A proline in a surface loop is the landmark of this site, with a leucine further along the loop, short strands beside it and a largely nonpolar helix face nearby. The target is a T6SS immunity protein Tdi1 domain-containing protein from Sphingomonas sp., and the binder is an 85-residue helical minibinder. All structures and binding changes here are computed, not measured in the lab.

Target sequence: MLSKAARNFLSAYKPDEAYRPFTAKDRKRLGRRIPKVMREILERDGWASYNDQTIWSCDPDDWEEAARPWLPDDAKACDVLLRSSFGDLIAWDGDRFWLVMPHDQARIGQTSDPDWLFSSTLRQDDFHFNDELPGETTAAREKCGPLKWNEMYNFAPALALGGKRSDAEIAKEDARVALSLLSQMAPIQSVDA

Starting binder: MSRKEKTYKILERQLSSQKFYLQKSLEEGGINKKQAEIVAEKFLEIFREDKALLPEGQLKRLIKFAIKIIKKFQKEEEKLKKKKR

Binder helix 1 runs from target Val177 and Leu181 across to the landmark Pro157, while helix 3 touches target Leu161, Leu181 and Gln184. Substitutions are always in the binder.

Judged against the starting design, I10L with I63E is predicted to confer diminished binding. Leu10 keeps the isoleucine's contacts with target Glu173, Val177, Ala178 and Leu181, but Glu63 gives up the packing against Leu181. Trading that nonpolar contact for a charge is the likelier cost, though neither substitution is tested alone.

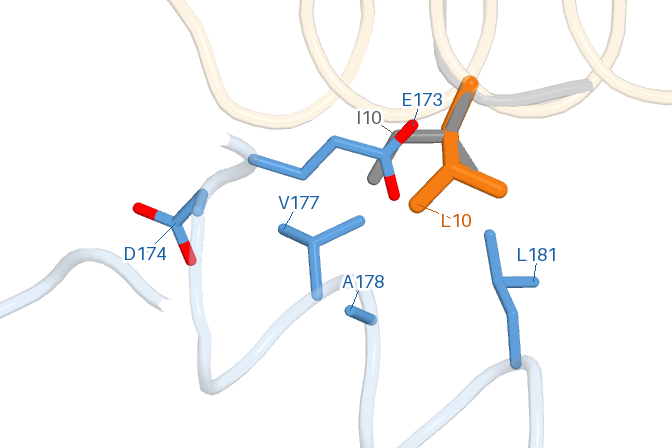
I10L beside target Glu173, Val177, Ala178 and Leu181, with the old side chain gray, the new one orange and target residues blue. In every panel, a dashed line is a polar contact in that particular model; the discussion ignores those that don't recur across predictions.

S17G on the target: a predicted improvement. Ser17 packs against target Ala156 and Pro157, which glycine only grazes. Removing the side chain may let the helix settle closer, since binder Gln14 now reaches target Met185, and binder Tyr21 gains contact with Gly163 and a hydrogen bond to the Lys164 backbone. This mutant becomes the running best.

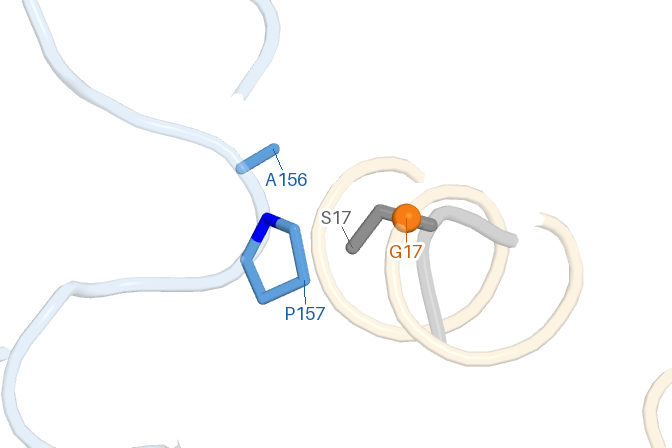
S17G opposite target Ala156 and Pro157.

Owing to R13F, the modelled complex weakens sharply. Arg13 forms salt bridges with target Glu169 and Glu173 and hydrogen bonds to the backbones of Asn154 and Glu169. Phenylalanine can supply none of these, which may explain why the mutant has no reliable placement on the target. It is set aside.

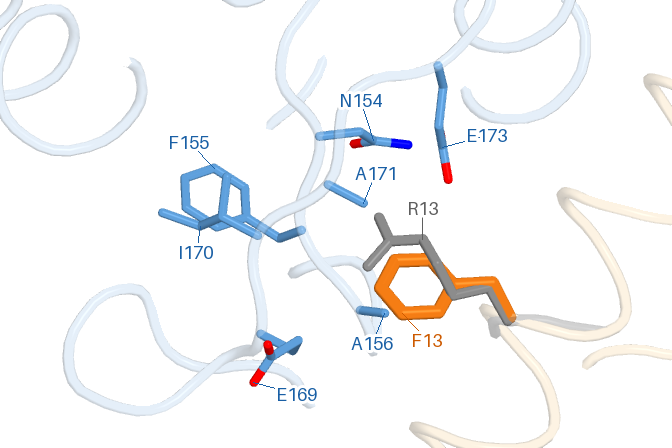
R13F near target Asn154, Ala156, Glu169, Ala171 and Glu173.

Against the running best, F20N with K71L confers greatly diminished predicted binding. Neither position holds a steady target contact before or after. Binder Arg13, however, loses its backbone hydrogen bonds and its salt bridge to target Glu169, so the damage may be indirect, and new contacts around target Leu161 do not make up for it.

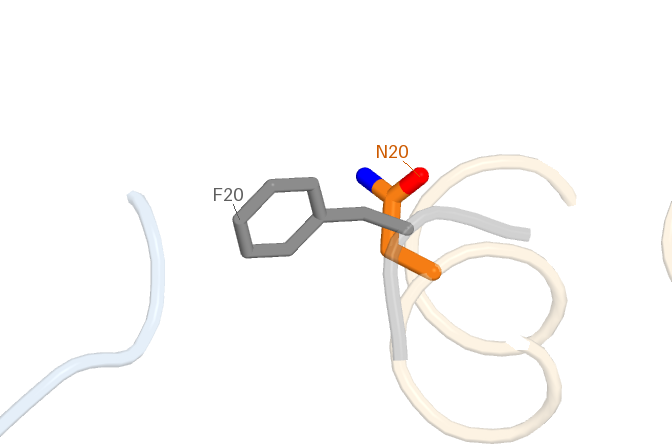
F20N, with no target residue close enough to be drawn.

R3S, Q14K, Y21H and K81E together: a large predicted impairment. No dependable pose emerges. The mutant replaces Arg3, which binds target Glu65 and Ser180; Gln14, which hydrogen bonds to the backbones of Phe155 and Ala158; and Tyr21, which binds Lys164 and Asp167. Any relief from removing Lys81's positive charge near target Lys164 is evidently outweighed, but the blame cannot be divided.

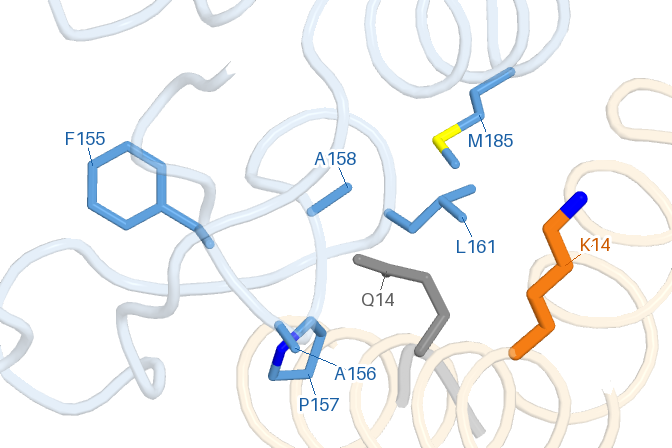
Q14K, laid onto the earlier design's pose, by target Phe155, Ala156, Pro157 and Ala158.

With T7I, G29A and I67M, the computed complex strengthens. Ile7 meets target Leu181 as threonine does, but with a wholly nonpolar side chain. Met67 packs against target Leu161 and Met185, whereas Ile67 only brushes Gln184 and Met185. Ala29 makes no steady contact, though alanine generally suits a helix better than glycine. Better nonpolar packing is a plausible cause, and all three are carried forward.

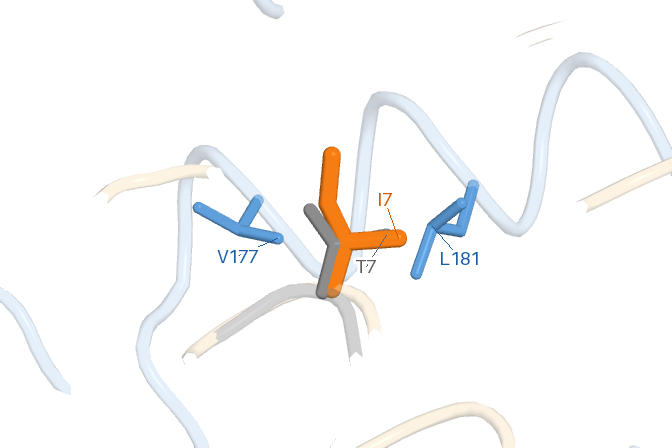
T7I next to target Val177 and Leu181.

Judged against the running best, R3Y, I10P, R13Q and I70V are predicted to confer far weaker binding. The binder finds no convincing placement. Proline probably disrupts helix 1 just where Ile10 packs on the target helix, and Gln13 lacks the charge that pairs with target Glu169 and Glu173. Val70 also shortens a side chain resting on target Leu161, while the replaced Arg3 has only a glancing contact to lose.

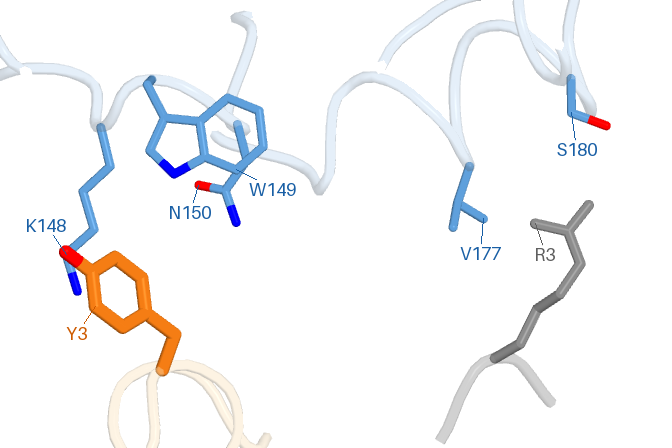
R3Y, laid onto the earlier design's pose, near target Trp149, Val177 and Ser180.

R13F, Q18M, F20N and K60V on the target: a predicted improvement. Phe13 exchanges the arginine's polar network for packing against target Phe155, Ala156, Glu169, Ile170 and Ala171, and Asn20 now hydrogen bonds to Glu169. Met18 stays on target Pro157 but drops the glutamine's bond to the Leu161 backbone. Val60 gains contact with target Gln184, and binder Glu56 engages Ser180 and Leu181 as Ile63 withdraws.

R13F and F20N each appear earlier in much poorer mutants, so context matters. One reading is that Asn20 gives target Glu169 a polar partner once the arginine is gone, although the other changes may contribute. All four enter the running best.

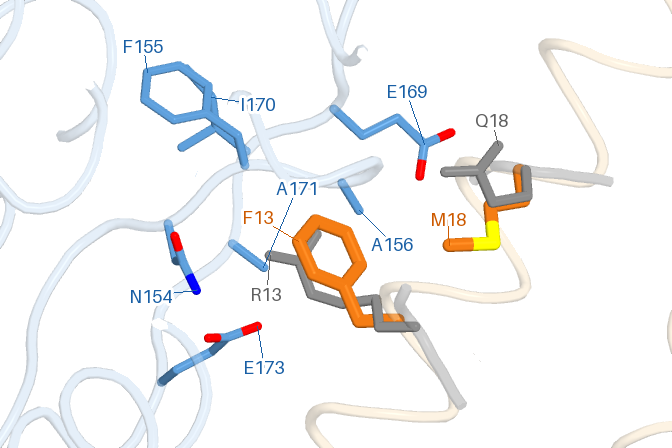
R13F and Q18M, with target Phe155, Ala156, Glu169, Ile170 and Ala171.

Owing to G17L, the predicted complex weakens greatly. Leucine packs against target Ala156, Pro157 and Glu169, which glycine barely reaches, but binder Phe13 loses Phe155, Glu169 and Ile170. The added bulk seems to prop the helix away from the target, consistent with glycine also outperforming serine. Gly17 stays.

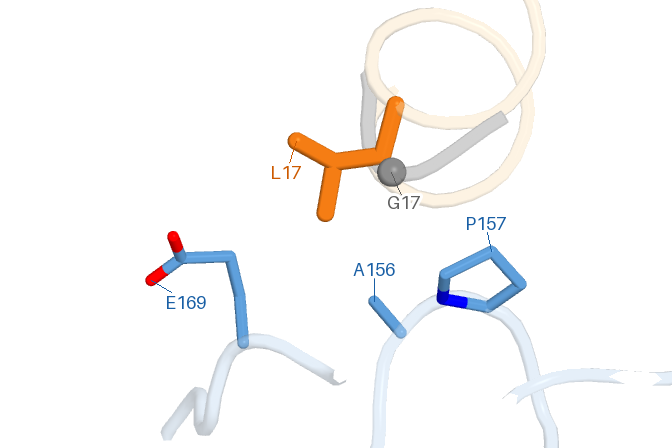
G17L facing target Ala156, Pro157 and Glu169.

Relative to the running best, R3L, F13W, Y21N and G57D confer much diminished modelled binding. Trp13 touches more of the target strands than phenylalanine and hydrogen bonds to Glu169, but the pose shifts. Leu3 loses the bond to target Ser180, Asn21 retains only Pro157, and Asp57 finds no steady partner. Binder Glu56 also lets go of Ser180, Leu181 and Gln184. These scattered losses appear to outweigh the local gain.

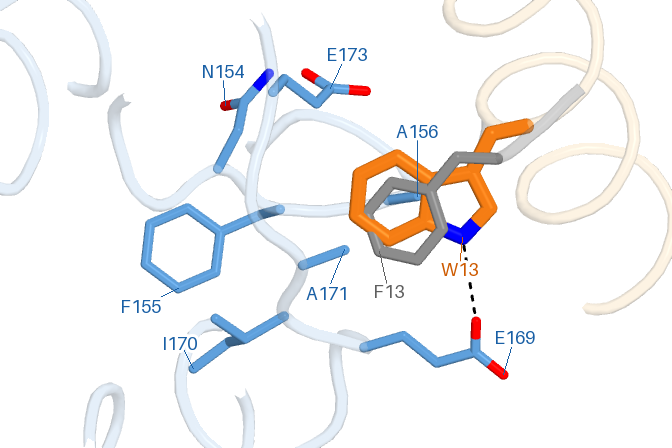
F13W among target Asn154, Phe155, Glu169, Ile170 and Glu173.

I10R with K64Q: a severe predicted impairment. The model cannot place this mutant with confidence. Arginine would bring a long, charged side chain against target Val177, Ala178 and Leu181, probably a poor match despite nearby Glu173. Glutamine also shortens the nonpolar stem that Lys64 lays against target Leu161 and Met185.

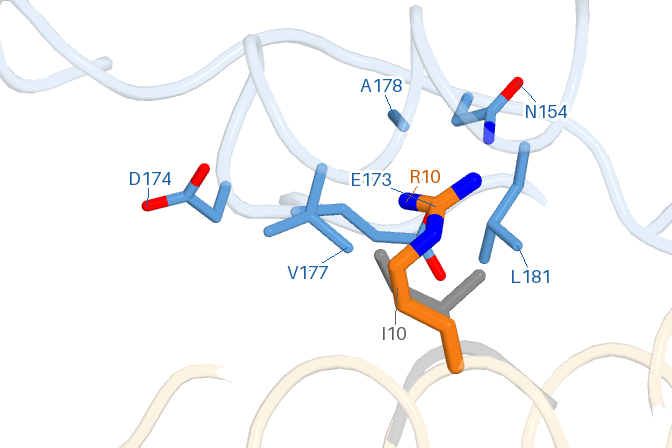
I10R by target Glu173, Val177, Ala178 and Leu181.

With I10Y, F13W, K24I and K64M, the computed complex weakens markedly. Tyr10 hydrogen bonds to target Asn154 but leaves Val177, while Trp13 again spreads across the strands. Ile24 forfeits a salt bridge to target Asp167, and Met64 keeps Met185 but loses Leu161. Two large rings a helical turn apart may crowd the site, though the lost contacts could matter as much.

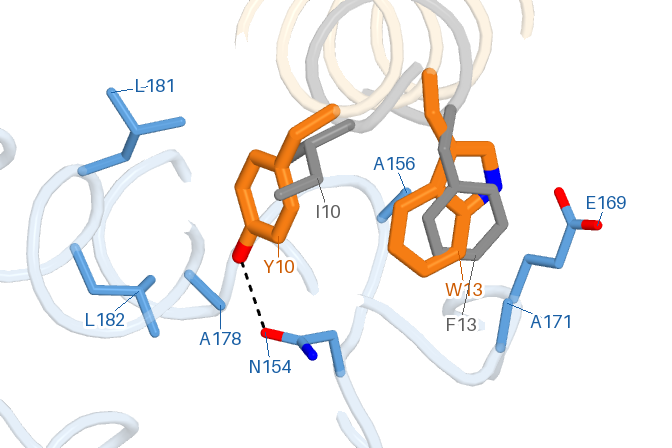
F13W and I10Y near target Asn154, Glu169, Ala171, Ala178 and Leu181.

Judged against the running best, I7V, M18L and I63M are expected to confer far poorer binding. Val7 still meets target Leu181, Leu18 still meets Pro157, and position 63 still only skims Leu161. Binder Tyr21 loses its contacts with target Gly163, Lys164 and Asp167, but the contacts do not clearly explain so large a drop from such conservative substitutions.

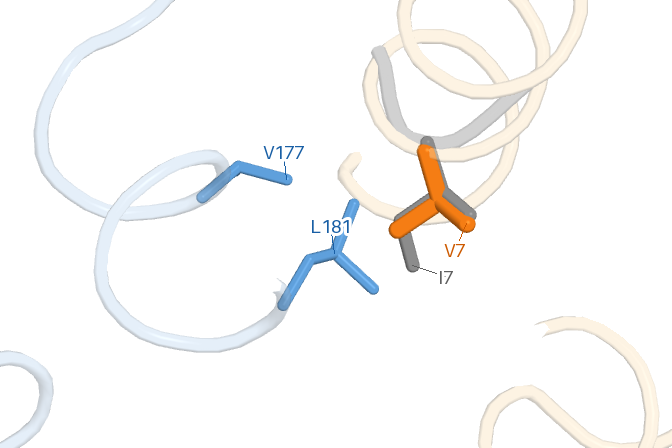
I7V beside target Val177 and Leu181.

S25V with Q58E: a predicted improvement. Neither position has a steady target contact before or after, so the contacts leave this gain unexplained. Binder Tyr21 loses the same interactions as in the previous mutant, which suggests they are dispensable. Both substitutions are carried forward.

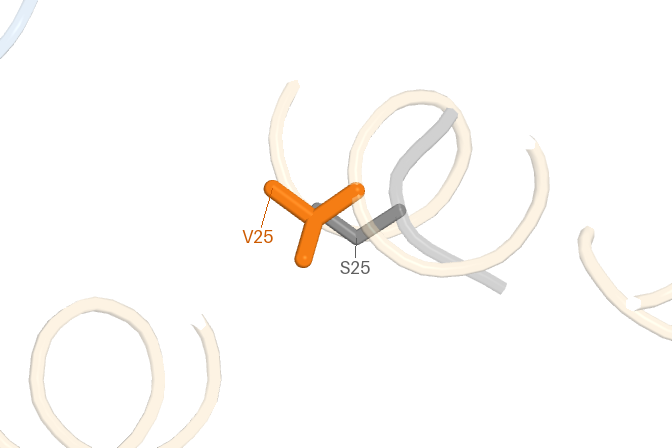
S25V, with no target residue near enough to be drawn.

Owing to Q14Y, G17F, N20H and G57Y, the modelled complex weakens drastically. It has no trustworthy pose. Tyr14 removes the amide that binds the target backbone at Phe155 and Ala158, and His20 replaces Glu169's asparagine partner. Phe17 and Tyr57 put rings where glycines lie close to target Pro157 and Gln184, respectively, so crowding is a likely contributor.

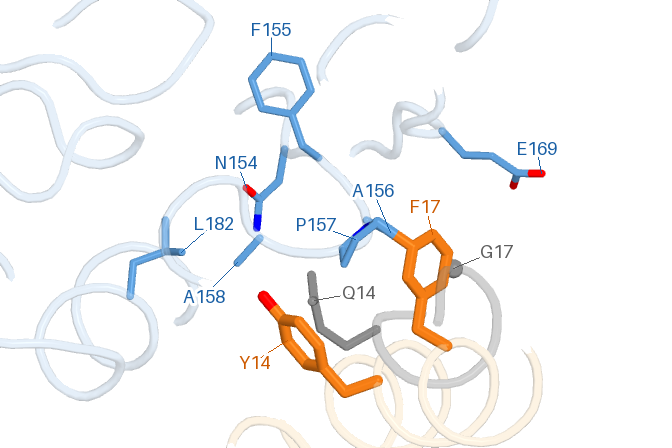
Q14Y and G17F by target Phe155, Ala156, Pro157, Ala158 and Glu169.

The best design overall carries T7I, R13F, S17G, Q18M, F20N, S25V, G29A, Q58E, K60V and I67M. Its interface is confidently modelled, and its predicted binding is far better than that of the starting design.

Final binder: MSRKEKIYKILEFQLSGMKNYLQKVLEEAGINKKQAEIVAEKFLEIFREDKALLPEGELVRLIKFAMKIIKKFQKEEEKLKKKKR

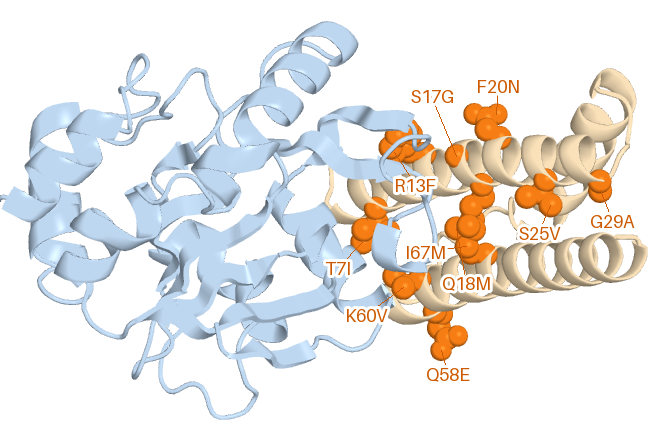
The final complex, with the target pale blue, the binder pale orange and side chains that differ from the start as orange spheres.

The predictions favor a helix lying close against target Ala156 and Pro157, with glycine at binder position 17, Gln14 bonding to the target backbone, and Met18 and Tyr21 packing on the proline. On the target helix they favor aliphatic side chains at binder positions 7 and 10 against Leu181, with Lys6 pairing with Asp174. Every mutant replacing Ile10 fares worse, though each carries other changes. Along the strands, position 13 works as arginine or, in the favored combination, as phenylalanine with Asn20 serving target Glu169. From helix 3, the favored design sets Val60, Lys64 and Met67 across the patch formed by target Leu161, Gln184 and Met185, with Glu56 bonding to Ser180 and Gln184.

The predictions argue most directly against bulk at position 17 and against swapping Arg13 for phenylalanine on its own. More tentatively, they disfavor charge, proline or a large ring at position 10, tryptophan at 13, and giving up Gln14.